An antibody Fv against an AlpA family phage regulatory protein

Let's begin with the surface our antibody covers on its target, an AlpA family phage regulatory protein from Balneolaceae. It is mostly helical, with an edge of strand and loop, and it mixes basic side chains with hydrophobic patches.

The target sequence, which may be a single domain: MSNLNIIRIQDLADRLSVSRQTIWRLSKTDPNFPPKVRLTGQCVGFREQQVESWLESKTEAETEEVAA

The starting Fv: VH: EVQLVESGGGLVQPGGSLRLSCAASGFTIGDYIMHWVRQAPGKGLEWIGEIDSGESKTNVHEKFKDRFTISVDKAKNSAYLQMNSLRAEDTAVYYCTRGPGPDLDDTYSMVWGQGTLVTVSS VL: DIQLTQSPSSLSASVGDRVTITCRASESIIEIGVNALQWYQQKPGKAPKLLIYAASSLESGVPSRFSGSGSGTDFTLTISSLQPEDFATYYCQQDKSTSTFGQGTKLEIK

Computed backbone of the complex, before any changes:
């Protein structure tokens, strides 16, 4: 059974339609970007629920900026 | 210790071919996106292309697509730039660089080789 | 291709001066709220060295006198108080679409 809660870095890049370079930049500059999960030395990714929460916060932050 | 060493540069006549090598040590090249960048004497930096051998993806700039090919030999932990139909304007120092890796701890273009000089002259 | 135009192409300054270099992109280089814009320093005979990533983030080990600003299409590298080791050529680079570099700005001692 695959780990349904972990999104690999390239898979996240594909889902967001951005490059791995942009995932790297987000990880360094966005304080709310999901923390990485290292299952093994070679298996690094993100919890799907944390990615979804992060995306929700980006949408709400943009809406809140307009309202302010 | 992470290092990149380019080799294979030299003097070649117009129309000739040359293969440049980029030997990696201290990391597994197949886990990273590798780039080739060149710099003509007294000129700026020019991106040639990239290879993600883990995803079987290669992207060479339109300017070079018909003459230049990028590849990786994972067994030798090396990347290659095959250059064909060389012209005088291809005279430059050629660099390889290491791009994004498997765990987001590395910076994008933090690792550069020292470069190898290619001179295209009659 | 996204073209990057740096200004000025060269400048002369003295140790202690504040220096500003600009980079203009032919189209926006923002992806999901982050700018795909880097600044490099290059000294003669050496490979480029990364200074700034994501337009404004300082690379580890780079002195705090270097800073980057701007967003979208207009970007600035600032050196707040020049040191003798800062005389070099500076390049901006975008990697949103393929990768391109600005033409470079040569910073010379006055």

H: and L: mark the antibody's heavy and light chains, and residues without a prefix belong to the target. Numbering is sequential along each chain. Every structure and every change in binding is computed, and none is confirmed by measurement. Each variant is built on and compared with the best design so far, which we'll call the template.

We start in CDR-H3 with H:D106Y, where the aspartate only grazes W24. So here's the deal with this variant: it is predicted to bind worse. The tyrosine merely brushes W24 and K28. Perhaps giving up negative charge near a basic surface costs something, but the contacts don't settle it.

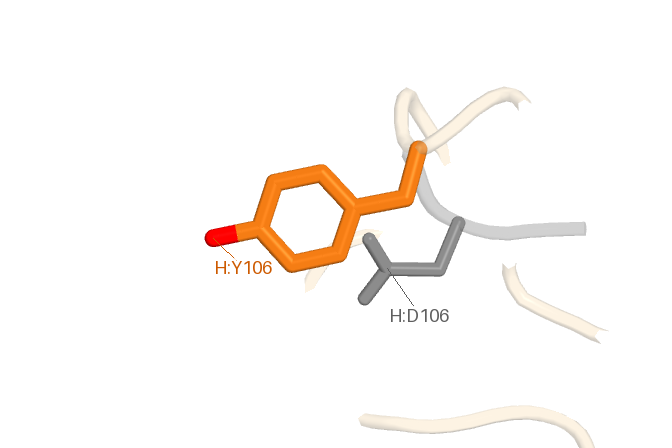
The site of H:D106Y, with no target residue near enough to draw; close-ups show the old side chain in gray, the new in orange and target residues in blue. Only one of the repeated predictions is pictured each time, with dashes for its possible hydrogen bonds; the text goes by what most predictions agree on, which may be fewer bonds.

Next is H:K57L + H:Y108R. The CDR-H2 lysine lightly touches Q10 and D14, and the CDR-H3 tyrosine skims Q21 and W24. Note that this pair weakens predicted affinity. Neither new residue keeps a steady contact, though L:Y53 now reaches T29. Removing a positive charge near D14 and adding one near a basic helix could both hurt.

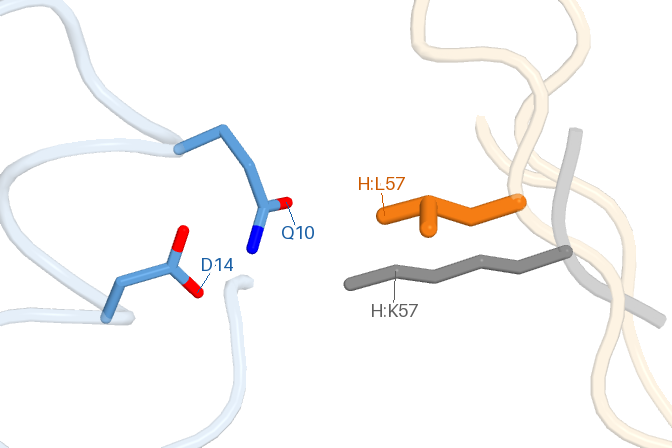
H:K57L with target Q10 and D14.

Here we examine H:E55D, shortening a CDR-H2 glutamate that rests against Q10. Modelled binding is essentially unaffected, and the template stays. The aspartate no longer holds Q10, which suggests that this contact contributes little.

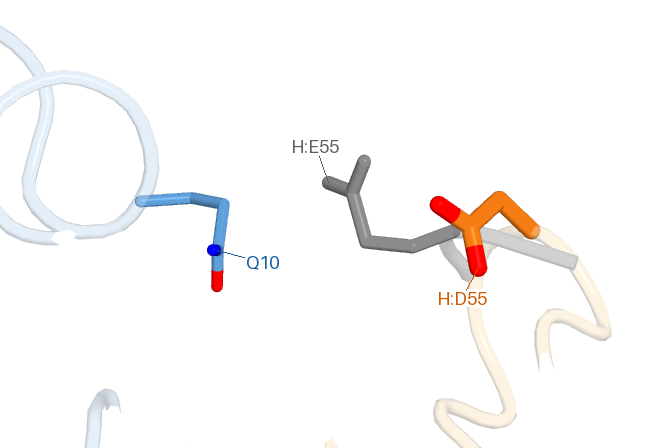
H:E55D with target Q10.

Over in CDR-L1, L:E31M replaces a glutamate that lies against V18 and hydrogen bonds to T22. Benchmarked against the template, it ranks lower for predicted binding. The variant can't be placed reliably, so we have no new contacts to read. Methionine is a poor substitute for a carboxylate as a hydrogen bond acceptor, which may be the trouble.

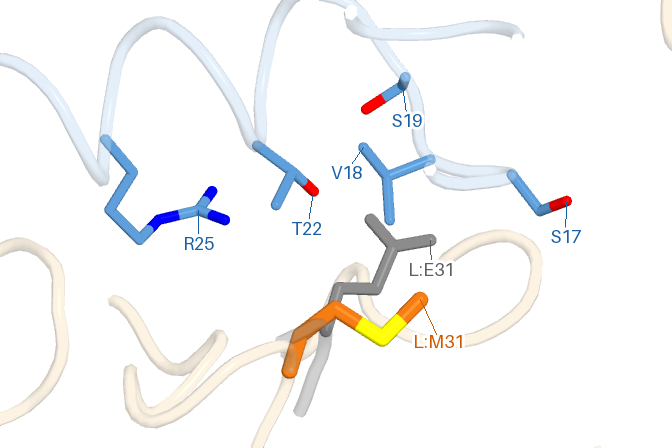
L:E31M with target S17, V18, S19, T22 and R25.

Now take H:P100A + L:I32W. The CDR-H3 proline sits against R20 and Q21, and the CDR-L1 isoleucine meets L16, V18, L26 and W54. The pair probably improves binding, by the prediction, and becomes our template. Alanine keeps the proline's partners. Tryptophan gives up V18 but extends to L55 and K58, and hydrogen bonds to the backbone of L16. A broad ring with a donor nitrogen plausibly suits this hydrophobic patch, though neither substitution is tested alone.

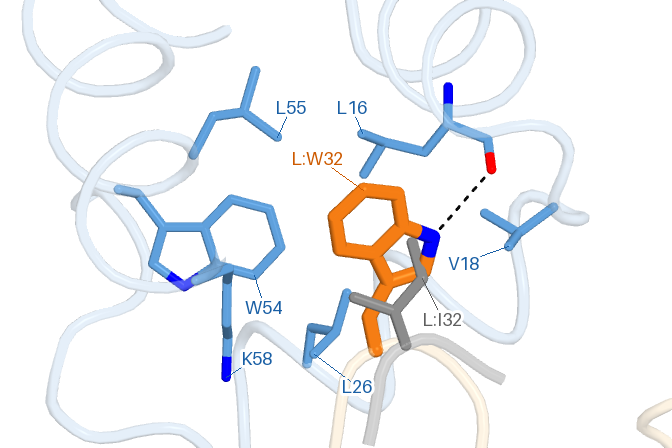
L:I32W with target L16, V18, L26, W54, L55 and K58.

Two residues along, L:V34G removes a valine nestled against R25 and L26. This variant looks like a worse binder than the template in the calculation. Glycine makes no lasting contact, so the likely cost is lost hydrophobic packing, perhaps along with a floppier loop.

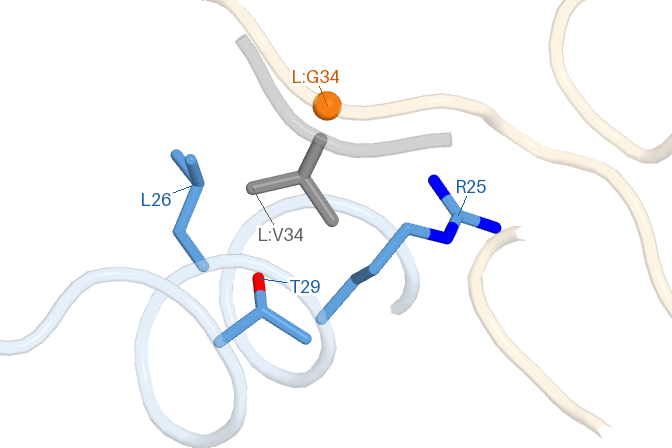
L:V34G with target R25, L26 and T29.

In CDR-H1, H:I33M changes an isoleucine that leans on R20. Here's the deal: it is expected to bind worse. Methionine reaches both R20 and Q21, but H:L104 loses its backbone hydrogen bond to K28 and H:T107 leaves W24. The longer side chain may be nudging CDR-H3 out of place.

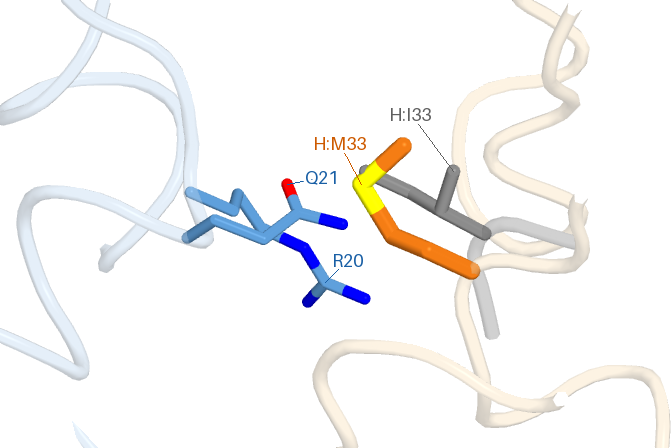
H:I33M with target R20 and Q21.

With H:K57R + L:D95E, both charges are conserved. In this template the lysine forms a salt bridge with D14, and the CDR-L3 aspartate forms one with R25. Note that the pair improves predicted affinity, so we carry both forward. Both bridges survive, the arginine adds contact with Q10, and the glutamate adds Q21. H:D103 also gains a bridge to K36. Extra reach may help either side chain, but we can't divide the credit.

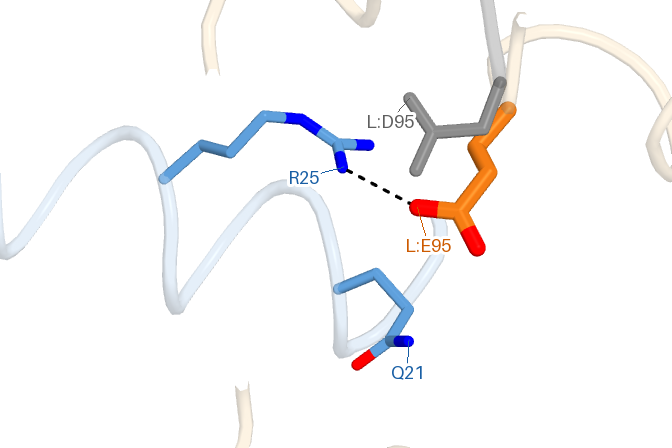
L:D95E with target Q21 and R25.

Here we examine H:R57W + L:V34L, replacing the arginine on Q10 and D14 and the valine on R25 and L26. Computed binding is greatly diminished. Tryptophan finds no stable partner, while leucine keeps the valine's contacts and adds T29. H:D105 gains a bridge to R38, but L:Q38 and L:A54 let go of R25, and H:G101 loses its backbone hydrogen bond to R20. Both the missing D14 bridge and crowding around R25 could contribute.

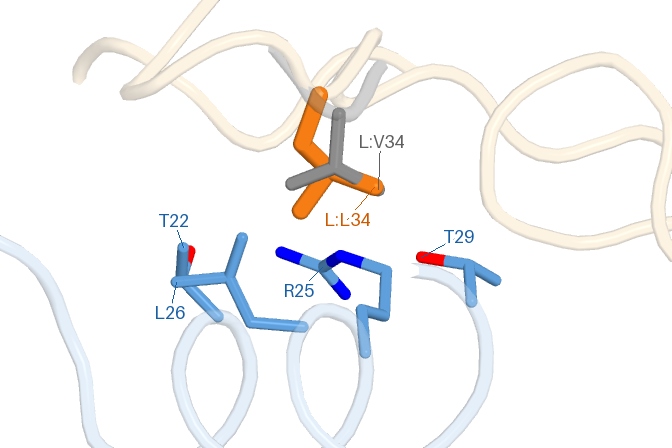
L:V34L with target T22, R25, L26 and T29.

H:R57G + L:E95D changes that same arginine, together with the glutamate that touches Q21 and bridges to R25. Set against the template, it ranks lower for predicted binding. Glycine holds nothing, and aspartate keeps R25 but drops Q21. L:Q38 loses its hydrogen bond to R25, while H:D105 picks up R38. Shortening either side chain might account for the decline.

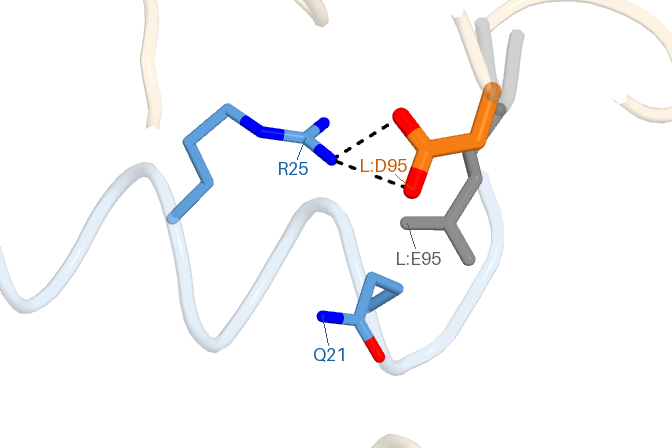
L:E95D with target Q21 and R25.

In H:R57Y + H:D103E, the arginine on Q10 and D14 changes along with a CDR-H3 aspartate that bridges to K36 and R38. The modelling says this probably impairs binding. Glutamate retains both bridges and adds a backbone hydrogen bond to K36, whereas tyrosine has no steady hold. That makes the lost D14 bridge the likelier cause, though it isn't isolated.

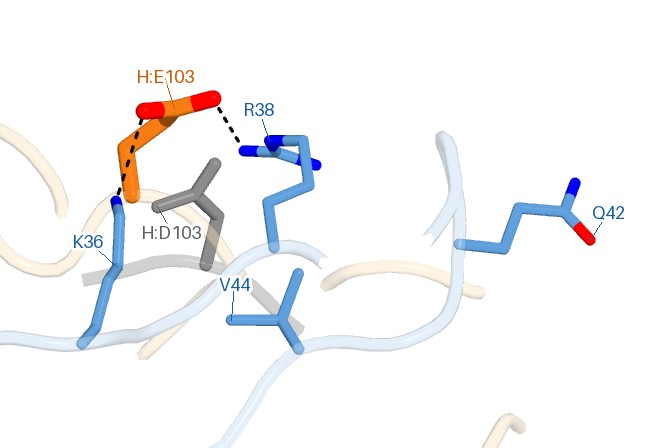
H:D103E with target K36, R38, Q42 and V44.

We return to CDR-H3 for H:Y108I, where the tyrosine now lies against Q21 and W24. This variant looks like a better binder in the prediction, and it becomes the template. Isoleucine keeps the same partners, and the changes appear around it. L:E95 hydrogen bonds to Q21, H:D105 bridges to R38, and H:D103 trades its K36 bridge for contact with V44. A more compact hydrophobic side chain may let its neighbors settle closer.

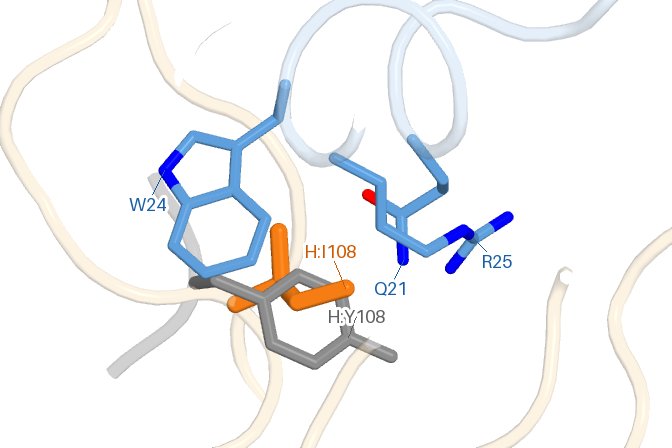
H:Y108I with target Q21, W24 and R25.

Now consider H:D103P + H:D105Y. The first aspartate bridges to R38 and touches V44, and the second bridges to K36 and R38. The deal here is that predicted binding is far worse. Proline only skims K36 and R38, and tyrosine makes no persistent contact. Between them, H:L104 loses I9, F46 and its backbone hydrogen bond to K28. A new bridge from H:E55 to R8 doesn't compensate. The acids probably anchor this loop, and proline may also distort it.

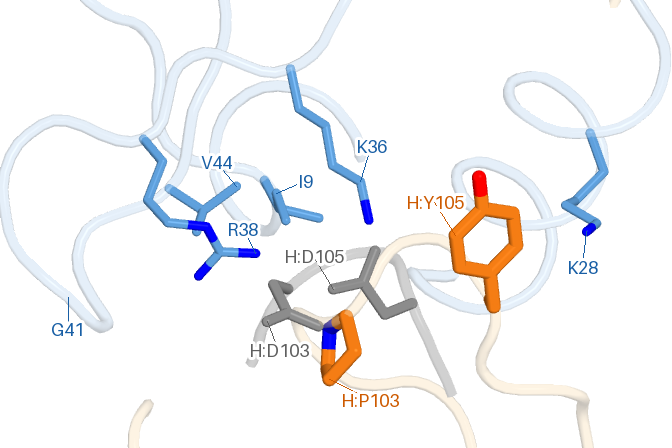
H:D103P + H:D105Y with target I9, K28, K36, R38, G41 and V44.

H:T58I + H:T107P changes a CDR-H2 threonine with no regular target contact and a CDR-H3 threonine resting on W24. Note that this leaves predicted affinity about as it is, so we keep the template. Isoleucine stays out of contact, proline still meets W24, and H:L104 adds I23. The W24 contact apparently doesn't need a hydroxyl.

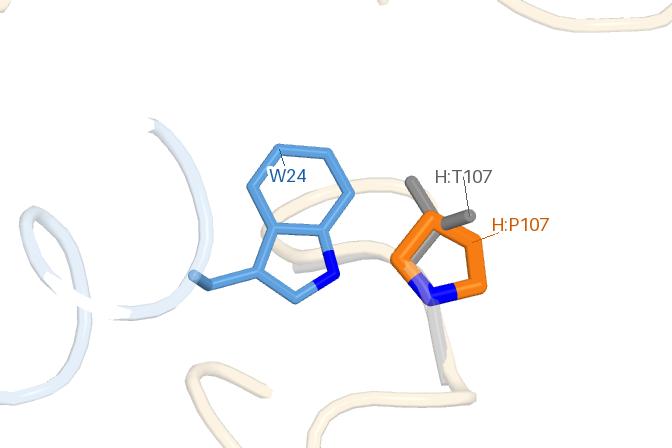
H:T107P with target W24.

Here we examine H:D31S + H:T58I, pairing a CDR-H1 aspartate that grazes R20 and Q42 with that same noncontacting threonine. Computed binding is largely unaffected, and neither substitution is kept. Serine makes a backbone hydrogen bond to R20, and isoleucine again has no partner. This acid seems too peripheral for its charge to matter much.

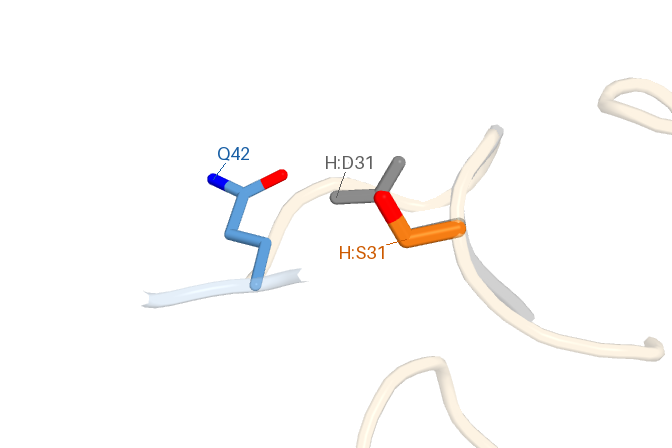
H:D31S with target Q42.

H:R57L + H:D103W replaces the arginine on Q10 and D14 and the aspartate on R38 and V44. Benchmarked against the template, it ranks far lower for predicted binding. Leucine just brushes Q10. Tryptophan spreads across R38, G41, Q42 and V44, hydrogen bonding to Q42 and, through the backbone, to K36. Meanwhile H:H35 loses its hydrogen bond to Q21. The broader contact seemingly can't repay the salt bridges lost at these positions.

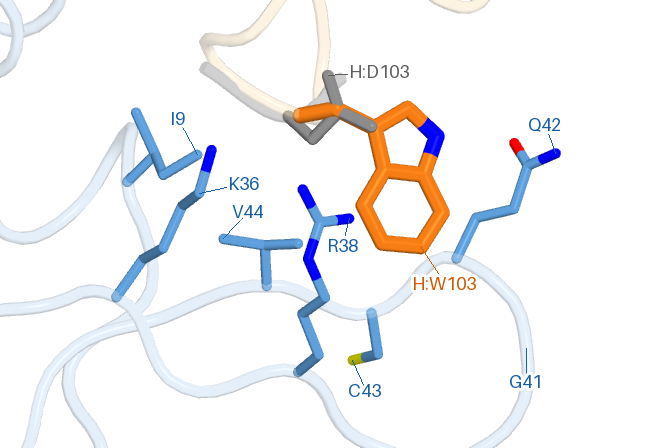
H:D103W with target I9, K36, R38, G41, Q42, C43 and V44.

H:D31S + H:T107P combines changes to the aspartate near R20 and Q42 and the threonine on W24. By the prediction, it probably makes no difference to binding, and the template stands. Serine only grazes R20 and Q42 this time, so its earlier hydrogen bond appears fragile. Proline keeps W24, and H:L104 again reaches I23. Both positions seem to tolerate these changes.

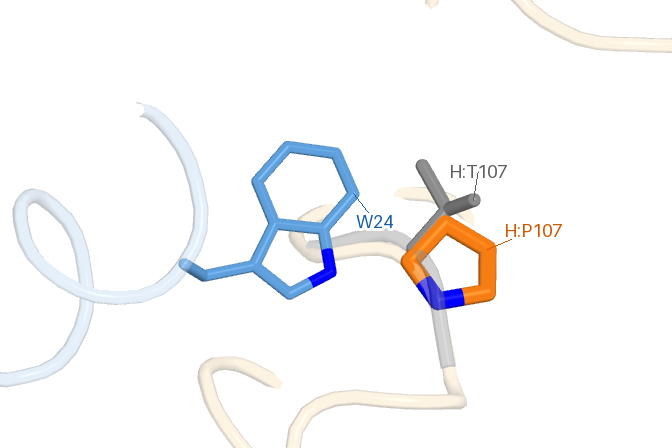
H:T107P with target W24.

Then we have H:R57G + L:W32D. The arginine holds Q10 and D14, while the tryptophan covers L16, L26, W54, L55 and K58, with backbone hydrogen bonds involving L16 and K58. This looks like a far worse binder in the calculation. No trustworthy bound arrangement emerges, so we can only infer why. Glycine cannot bridge to D14, and aspartate would bring a charge to a largely hydrophobic patch.

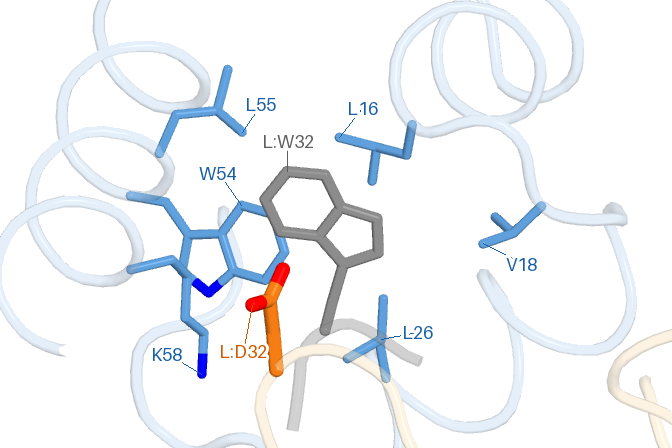
L:W32D, overlaid on the template's pose, with target L16, V18, L26, W54, L55 and K58.

Our best design, then, carries H:K57R + H:P100A + H:Y108I + L:I32W + L:D95E. It is predicted to bind far better than the start, and its interface is modelled with confidence.

Its sequence: VH: EVQLVESGGGLVQPGGSLRLSCAASGFTIGDYIMHWVRQAPGKGLEWIGEIDSGESRTNVHEKFKDRFTISVDKAKNSAYLQMNSLRAEDTAVYYCTRGAGPDLDDTISMVWGQGTLVTVSS VL: DIQLTQSPSSLSASVGDRVTITCRASESIIEWGVNALQWYQQKPGKAPKLLIYAASSLESGVPSRFSGSGSGTDFTLTISSLQPEDFATYYCQQEKSTSTFGQGTKLEIK

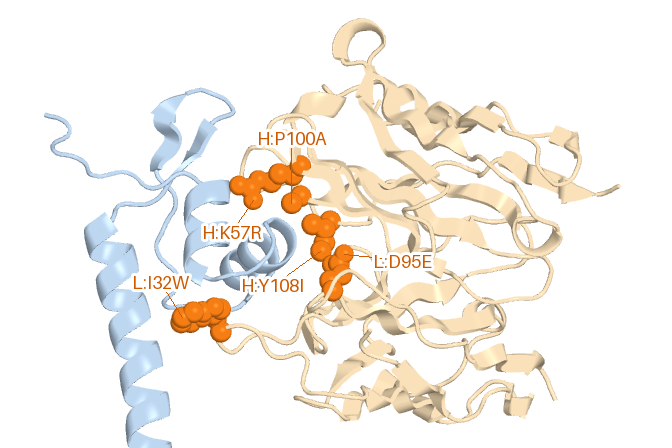
The whole final complex, with the target pale blue, the binder pale orange and side chains that differ from the start as orange spheres.

So what does this target want? The predictions favor acids facing its basic residues: H:D103 and H:D105 at R38 and K36, and L:E95 at R25. They favor a positive charge at H:57, opposite D14. Every variant that removes it fares worse, although each carries another substitution too. H:D52 on R20, and H:L104 on I9, W24 and F46, also sit in the modelled interface, but neither is varied.

For the nonpolar contacts, the predictions favor tryptophan at L:32, introduced alongside alanine at H:100, and compact branched side chains at L:34, H:33 and H:108. They also favor keeping L:E31 as a hydrogen bond partner for T22. H:31, H:55, H:58 and H:107 tolerate the changes tried. The things to avoid, on this computed evidence, are trading salt bridges for bulk, replacing H:D106 with tyrosine, stripping the side chain from L:34, and putting charge against the patch around L26 and W54.